A binder for this site on a bacterial nucleotidyltransferase domain-containing protein faced a mixed chemical problem. Arginines and aspartates lay close to exposed tyrosines, so covering the surface meant satisfying charges, hydrogen-bonding groups and aromatic rings together, all in competition with water.

Target sequence: MMSIDFKISENQVKDSLKHIIPQIVAEISPQKIILFGSAARNDSEKFNDIDLLIIVKDGVHRRQTAQHLYKTIRSGAVPIDFVVATETDIDLYRTVKGYVYFKALKEGVTLYEA

Starting minibinder, 91 residues: QNKKILKQMNEGQRKYLKKQAKKLQKLVDSGKPLSPSELRSAKKLFRIVYLFYSDDDDLDAAFNYLLNQFGKNDKLFKKFAKSSLKIILSQ

This is the structural model for those sequences.
Amino acid sequence: MMSIDFKISENQVKDSLKHIIPQIVAEISPQKIILFGSAARNDSEKFNDIDLLIIVKDGVHRRQTAQHLYKTIRSGAVPIDFVVATETDIDLYRTVKGYVYFKALKEGVTLYEA
Amino acid sequence: QNKKILKQMNEGQRKYLKKQAKKLQKLVDSGKPLSPSELRSAKKLFRIVYLFYSDDDDLDAAFNYLLNQFGKNDKLFKKFAKSSLKIILSQ
Repeated sequence: MMSIDFKISENQVKDSLKHIIPQIVAEISPQKIILFGSAARNDSEKFNDIDLLIIVKDGVHRRQTAQHLYKTIRSGAVPIDFVVATETDIDLYRTVKGYVYFKALKEGVTLYEA
Repeated sequence: QNKKILKQMNEGQRKYLKKQAKKLQKLVDSGKPLSPSELRSAKKLFRIVYLFYSDDDDLDAAFNYLLNQFGKNDKLFKKFAKSSLKIILSQ
């Protein structure tokens, strides 16, 4: 509570992930879920939300899947940013520094793998 | 056309998005430059609006790339911010 520099504590992030990862897996059967952004970096900076890169099989509709997750996933007090990519999207763009995929794949922590 | 794009979101996420939009509105109105953290938060808002507003899946990667070009192009940033904030705050 006295952490003036944090809006979301490390424990709140861990608790939220315990609840939301099984929900995501049940809803969309992803291939991989990667935590990235400030929560994944090994620093004590402020956390505003949880950033997730969710990798799905080719043929799965990226936008509809992301929209569904924003509609259905219940995260409690911690807001979630969902980025959905197909396996082909990752293969094509993983090294493009301007894309969110680059940072997520370089610095991220795998939370789930099918 | 201002369809109610945020109605698909669960209430918690929608409230958070509106809260973040109000913060961005104040920052834009102040005229002060955004910090790197504030700019990242703004880009997330733009990506979410685009996710629900656009029908073209092939543009998602290109749009994310375009968002990463914002930084020194204040005019382009302000244009996207004005449009995105109008959409979010009208929900």

In the starting design, the binder's first two helices met target Y70, a loop passed target R62 and R63, and the third helix reached target Y93 and Y99. All structures and changes in binding described here were computed, and none was measured. Each trial applied script-chosen mutations to the template, meaning the best design up to that point. Mutations were made only in the binder.

## Trial 1: Q8E and R47W

Binder Q8, in a loop, grazed target Q67 and K71, while R47 in helix 2 formed a salt bridge with target D81. With Q8E and R47W in place, binding was expected to decrease relative to the template.

E8 only brushed target K71, and W47 found no lasting partner. Giving up an ion pair without gaining packing may have contributed, although binder K44 took over the bridge to target D81. Neither mutation was kept.

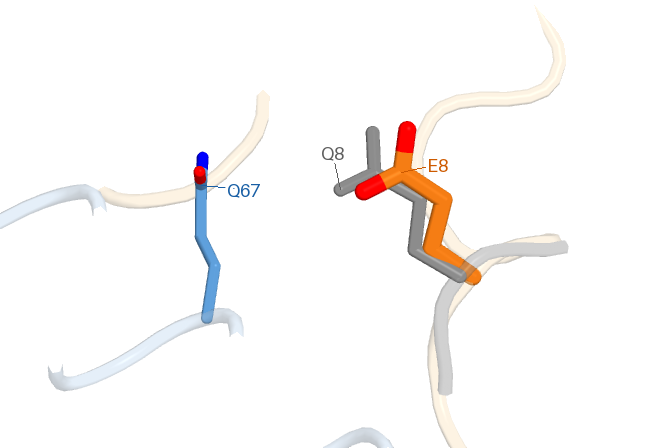
Q8E beside target Q67, with the old side chain in gray, the new one in orange and the target in blue. Throughout, dashed lines are the polar contacts of just the one model drawn; only those that persist from model to model count as bonds in the text.

## Trial 2: D56E and N68M

Binder loop residue D56 had no stable contact, and N68 in helix 3 rested on target G98. The D56E/N68M variant's predicted engagement with the target remained about steady.

E56 grazed target R63, and M68 spread across target V96, G98 and Y99, while binder A61 lost its packing on that tyrosine. Broader contact at position 68 brought no evident net gain, and the template stayed.

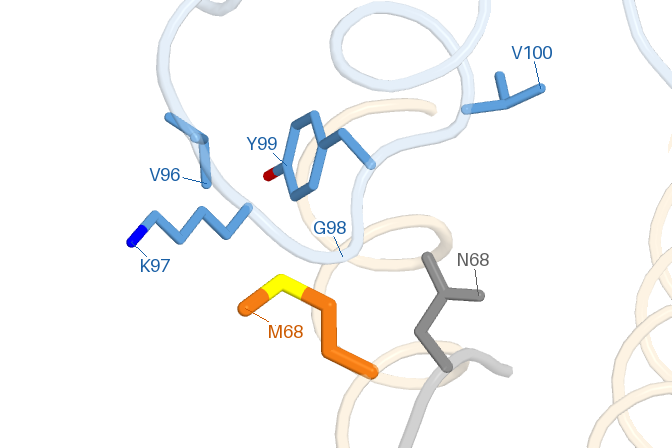
N68M beside the target stretch from V96 to V100.

## Trial 3: Y65D and N68A

In binder helix 3, Y65 lay against target G98 and Y99, and N68 against the same glycine. Together, Y65D and N68A improved predicted binding.

D65 packed against target Y99 and hydrogen-bonded to it, while A68 still touched target G98. Smaller side chains may have fitted this target loop more comfortably, but their contributions could not be separated. Both entered the template.

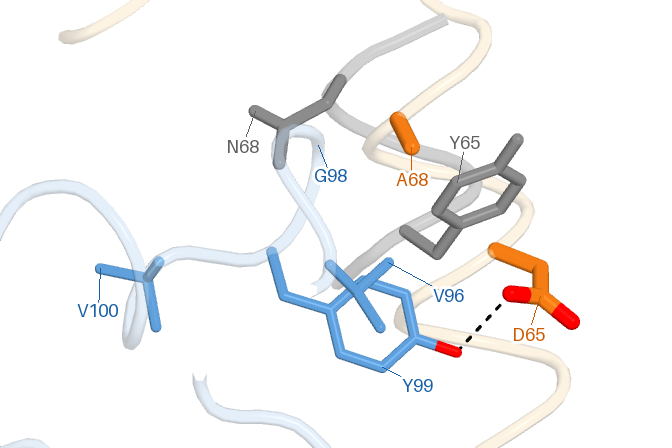
Y65D and N68A with target V96, G98, Y99 and V100.

## Trial 4: M9A and D60N

Binder loop residue M9 leaned on target Y70, and D60 in helix 3 packed against target R62 and formed a salt bridge with it. When M9A and D60N were applied, contact with the target was predicted to weaken.

A9 scarcely reached target Y70 and K71. N60 stayed against target R62 but exchanged the salt bridge for a hydrogen bond to target Y101. Either that exchange or the lost methionine packing could have been responsible, and both mutations were dropped.

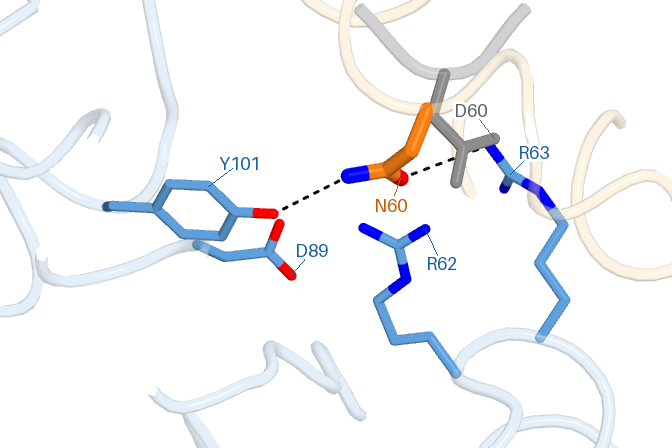
D60N among target R62, R63, D89 and Y101.

## Trial 5: L51M and A68E

Binder L51 in helix 2 sat against target R63, A66, Q67 and Y70, while A68 touched target G98. For the L51M/A68E variant, binding was expected to fall below that of the template.

M51 kept most of the leucine's contacts but no longer packed against target Q67. E68 remained on target G98 without a charged partner, possibly paying a price for shedding water. The contacts offered no firm explanation, and the template was retained.

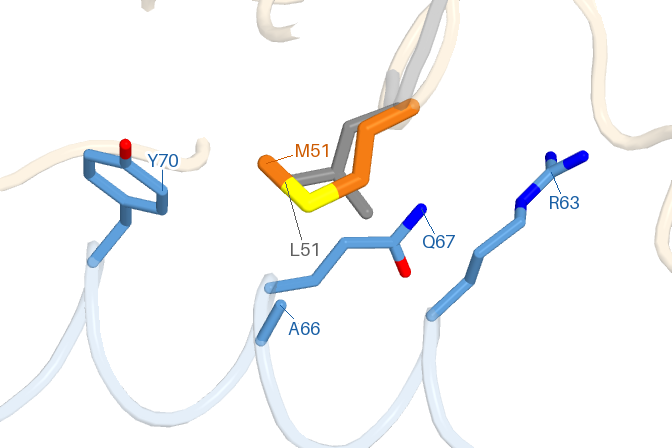
L51M with target R63, A66, Q67 and Y70.

## Trial 6: F52P and D56E

Binder F52 in helix 2 covered target Q67 and Y70, and D56 grazed target R63. The F52P/D56E variant's predicted engagement faded sharply.

No reliable bound arrangement emerged, and the variant was discarded. Proline was the likelier cause, since D56E had been tolerated in trial 2. It removed an aromatic ring along with the backbone NH that a helix uses for hydrogen bonding.

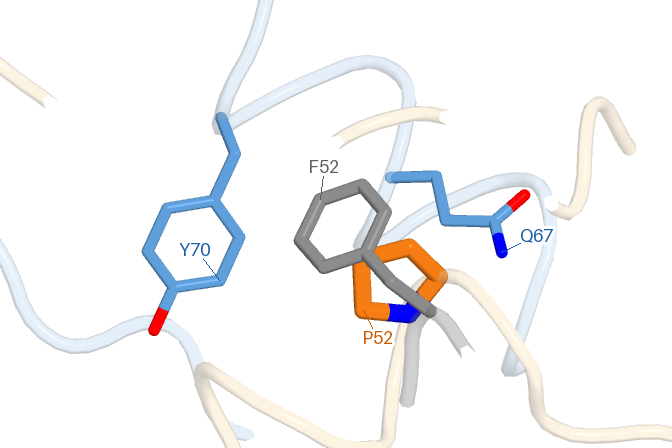
F52P laid onto the earlier design's pose, beside target Q67 and Y70.

## Trial 7: Y16N and L51D

Binder Y16 in helix 1 rested on target N48, D49 and P79, and L51 on target R63, A66, Q67 and Y70. Y16N with L51D improved modelled binding.

N16 stayed against target P79 and hydrogen-bonded to target S75. Binder D51 formed a salt bridge with target R62 while still packing against target R63 and A66. Binder R47 moved from target D81 to V83, so its old salt bridge appeared dispensable. Short polar side chains probably suited these positions because each found a partner, and both were carried forward.

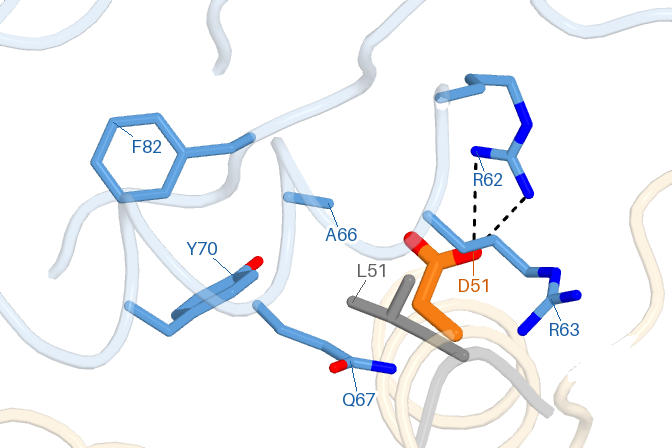
L51D among target R62, R63, A66, Q67 and Y70.

## Trial 8: Q13N, L59D and D60L

Binder Q13 in helix 1 touched target Y70, and loop residue L59 had no regular partner. Binder D60 paired with target R62 but lay near the like charge of target D89. When Q13N, L59D and D60L were applied, contact was predicted to strengthen.

N13 hydrogen-bonded to target S75 and the backbone of target Y70 and I73. L60 nestled among target R62, D89, Y93 and Y101, while binder D58 took over the salt bridge. D59 made no stable contact. The shorter amide's geometry, added nonpolar packing and relief of repulsion may each have helped. All three mutations joined the template.

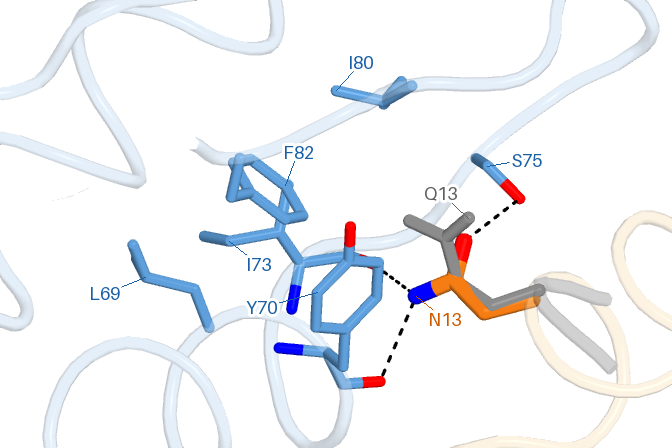
Q13N with target Y70, I73, S75 and their neighbours.

## Trial 9: Y50V, A61P and N64E

Binder Y50 in helix 2 held target R63 through packing and a backbone hydrogen bond. In helix 3, A61 contacted target Y93 and Y99, while N64 lay on target Y99 and hydrogen-bonded to target Y101. With Y50V, A61P and N64E in place, binding was expected to decrease.

P61 preserved the alanine's contacts, and E64 bonded to the backbone of target V100. V50 hardly reached target R63, and binder D51 switched its salt bridge from target R62 to R63. Disturbance around these arginines was a plausible cause, and the variant was set aside.

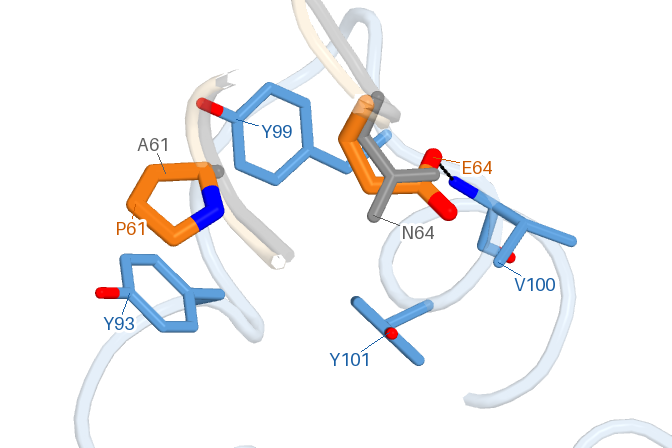
N64E and A61P with target Y93, Y99, V100 and Y101.

## Trial 10: I48K and L60W

Binder I48 in helix 2 lay on target Y70, and L60 sat among target R62, D89, Y93 and Y101. The I48K/L60W variant's predicted engagement faded.

K48 still touched target Y70 but brought charge into a nonpolar contact. W60 hydrogen-bonded to target Y101 yet lost target D89 and Y93, and binder N64 lost its own bond to target Y101. Tryptophan may have been too bulky here. Neither mutation was kept.

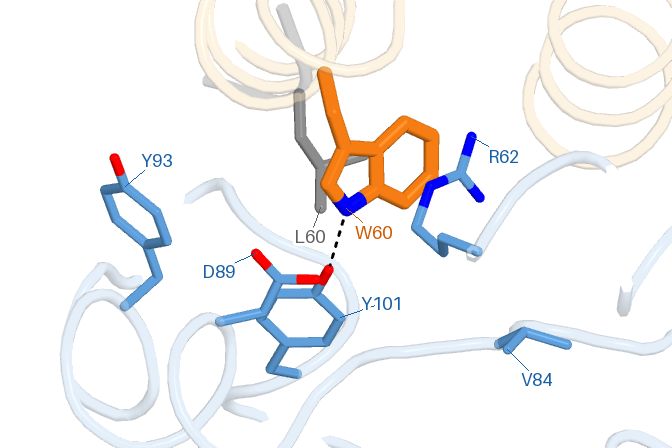
L60W among target R62, V84, D89, Y93 and Y101.

## Trial 11: D57E, A61P and N64E

Binder loop residue D57 made a backbone hydrogen bond to target R63, while A61 and N64 lay along target Y93, Y99 and Y101. D57E, A61P and N64E together had essentially no effect on predicted binding.

E57 only grazed target R63, but P61 and E64 maintained packing on the tyrosines. Their tolerance here pointed toward Y50V as the liability in trial 9, without proving it. The template was unchanged.

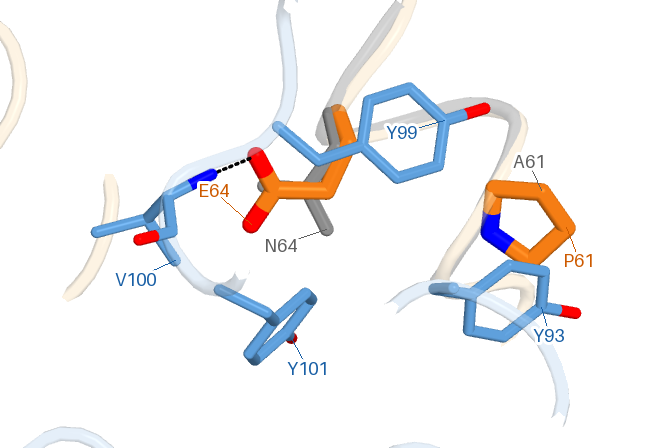
N64E and A61P beside target Y93, Y99, V100 and Y101.

## Trial 12: F52L and F77A

Binder F52 covered target Q67 and Y70, whereas F77 in helix 4 had no persistent target contact. When F52L and F77A were applied, contact was expected to persist at about the same strength.

L52 covered the same residues, and A77 remained unengaged. Position 52 therefore seemed to accept a helix-compatible hydrophobic side chain, aromatic or otherwise. The template kept both phenylalanines.

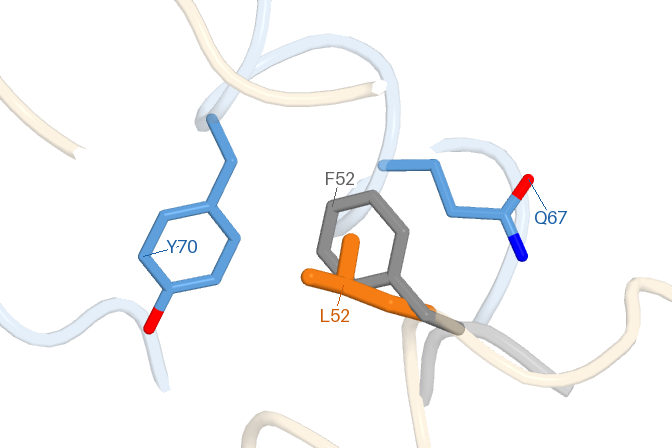
F52L against target Q67 and Y70.

## Trial 13: N13L and N64V

Binder N13 hydrogen-bonded to target Y70, I73 and S75, and N64 to target Y101. For the N13L/N64V variant, binding was expected to decrease greatly.

L13 packed against target Y70 and I80, and V64 against target Y99, but neither side chain could hydrogen-bond. Binder N10 also lost bonds to the backbone of target Y70 and K71. Covering polar groups without satisfying them was probably costly, and the variant was rejected.

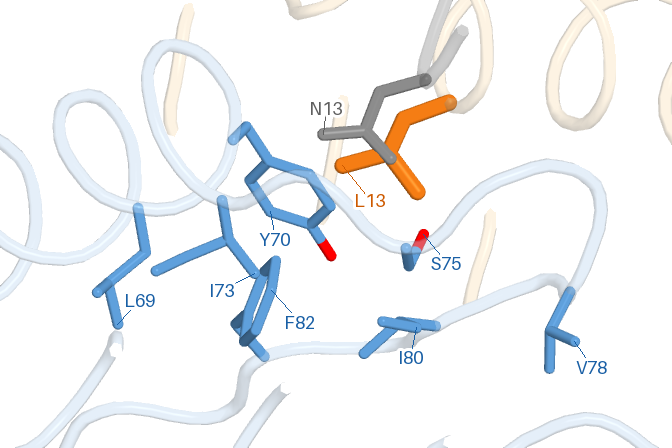
N13L near target Y70, I73, S75 and I80.

## Trial 14: D57E and N64E

Binder D57 bonded through its backbone to target R63, and N64 contacted target Y99 and Y101. The D57E/N64E variant's computed engagement remained roughly steady.

E57 again just brushed target R63. E64 lay against both tyrosines and bonded to the backbone of target V100, which perhaps compensated for the asparagine's lost hydrogen bond. The template stayed.

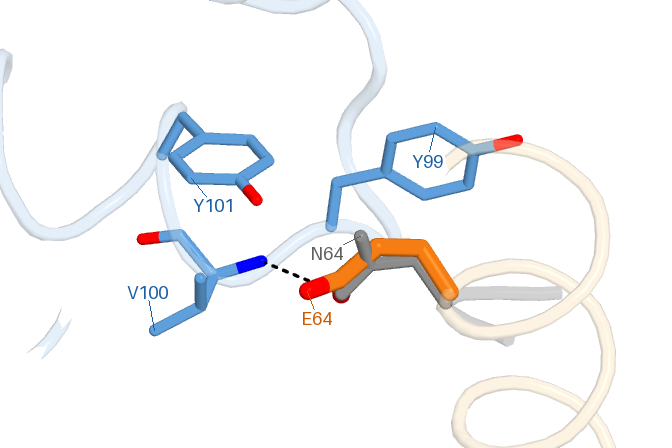
N64E with target Y99, V100 and Y101.

## Trial 15: D57S and D65Y

Binder D57 had its backbone bond to target R63, while D65 packed against target Y99 and hydrogen-bonded to it. D57S with D65Y had little effect on modelled binding.

S57 kept the backbone bond, whereas Y65 only skimmed target Y99. That tyrosine could return without clear cost cautioned against crediting Y65D alone for trial 3. Neither mutation was adopted.

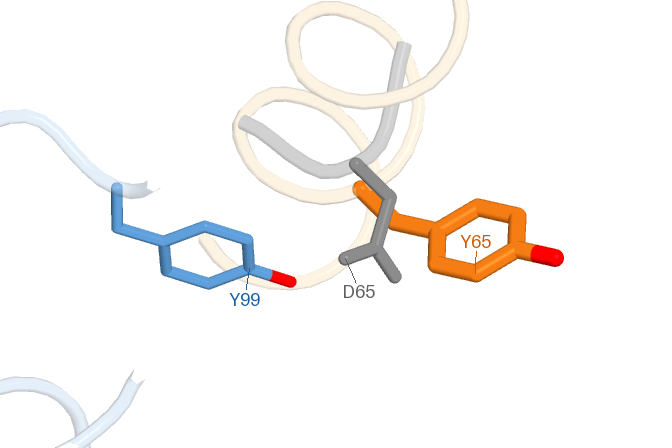
D65Y beside target Y99.

## Trial 16: A61L and N64V

Binder A61 contacted target Y93 and Y99, and N64 contacted target Y99 and Y101. When A61L and N64V were applied, contact was predicted to weaken.

L61 stayed on target Y93, but V64 lacked the hydrogen bond to target Y101, and binder D65 lost its hold on target Y99. Both variants containing V64 had declined, suggesting a preference for polarity there, although crowding by L61 was also possible. The template was retained.

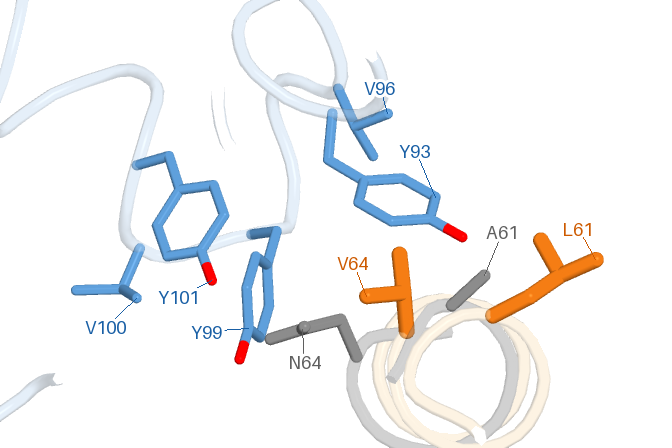
N64V and A61L near target Y93, Y99 and Y101.

## Trial 17: N13Q, L60E and A61D

Binder N13 bonded to target Y70, I73 and S75, L60 sat among target R62, D89, Y93 and Y101, and A61 met target Y93 and Y99. The N13Q/L60E/A61D variant's predicted engagement fell steeply.

The variant could not be placed on the target with confidence and was discarded. Adjacent carboxylates near target D89 may have been repelled, and glutamine may have been too long for the asparagine's bonds, but no contacts were available to check either idea.

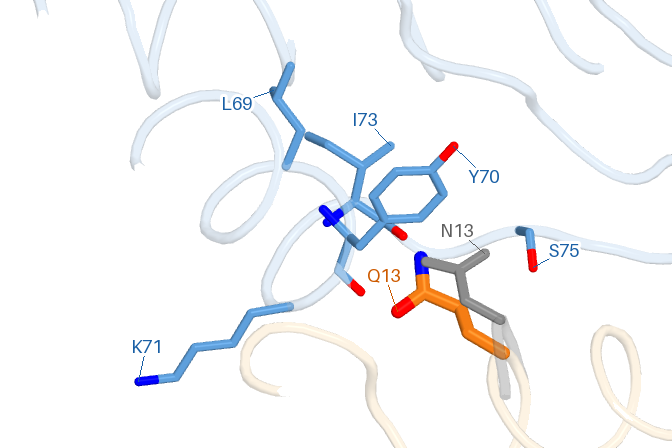
N13Q laid onto the earlier design's pose, near target Y70, I73 and S75.

## Trial 18: S37D and L60A

Binder S37 in helix 2 grazed target E45, while L60 packed among target R62, D89, Y93 and Y101. With S37D and L60A in place, binding was expected to decrease.

D37 held no stable contact, A60 reached only target R62, and binder D51 lost its salt bridge to that arginine. Alanine was probably too small, though repulsion between D37 and target E45 could have contributed. Both mutations were dropped.

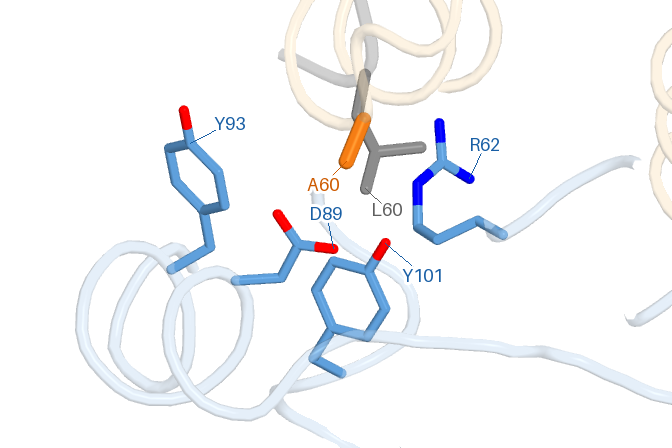
L60A with target R62, D89, Y93 and Y101.

## Trial 19: G12R and D55Y

Binder G12 in helix 1 lightly touched target S75, and loop residue D55 made a backbone hydrogen bond to target R63. G12R with D55Y left predicted binding about the same.

R12 packed against target S75 and bonded to its backbone but approached the positive charge of target R74. Y55 had no lasting contact. Gains and losses may have cancelled, and the template stayed.

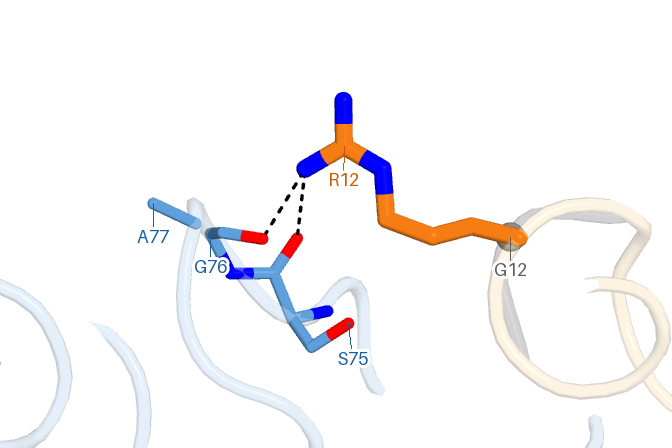
G12R beside target S75, G76 and A77.

## What the target wanted

The best design came from trial 8 and carried Q13N, Y16N, L51D, L59D, D60L, Y65D and N68A. It was predicted to bind far better than the start, with a confidently modelled interface.

Final sequence: QNKKILKQMNEGNRKNLKKQAKKLQKLVDSGKPLSPSELRSAKKLFRIVYDFYSDDDDDLAAFNDLLAQFGKNDKLFKKFAKSSLKIILSQ

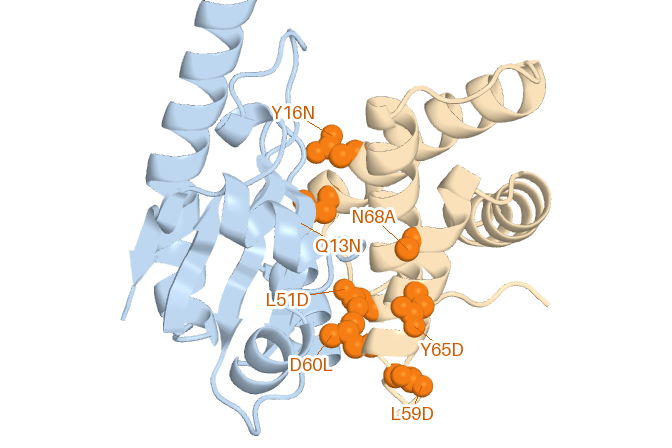
The whole final complex, with the target in pale blue, the binder in pale orange and the side chains that differ from the start as orange spheres.

Because mutations always came in groups, preferences at individual positions remained inferences. Around target Y70, the predictions favored nonpolar packing from binder M9, I48 and either phenylalanine or leucine at 52. Beside that patch, they favored short amides at binder positions 10, 13 and 16, able to bond with the target's backbone or its S75.

At target R62 and R63, the favored design offered carboxylates at binder positions 51 and 58, packing from Y50 and hydrogen bonds from the loop backbone. Binder K44 paired with target D49 and D51, although it was never varied. Along target Y93, Y99 and Y101, the predictions favored a medium-sized hydrophobic residue at binder position 60, a compact one at 61 and a hydrogen-bonding one at 64. Binder positions 57 and 65 were more permissive.

The predictions disfavored variants with proline at binder position 52, nonpolar replacements at 13 or 64, shortened side chains at 9 or 50, alanine or tryptophan in place of L60, or adjacent acids at 60 and 61 near target D89.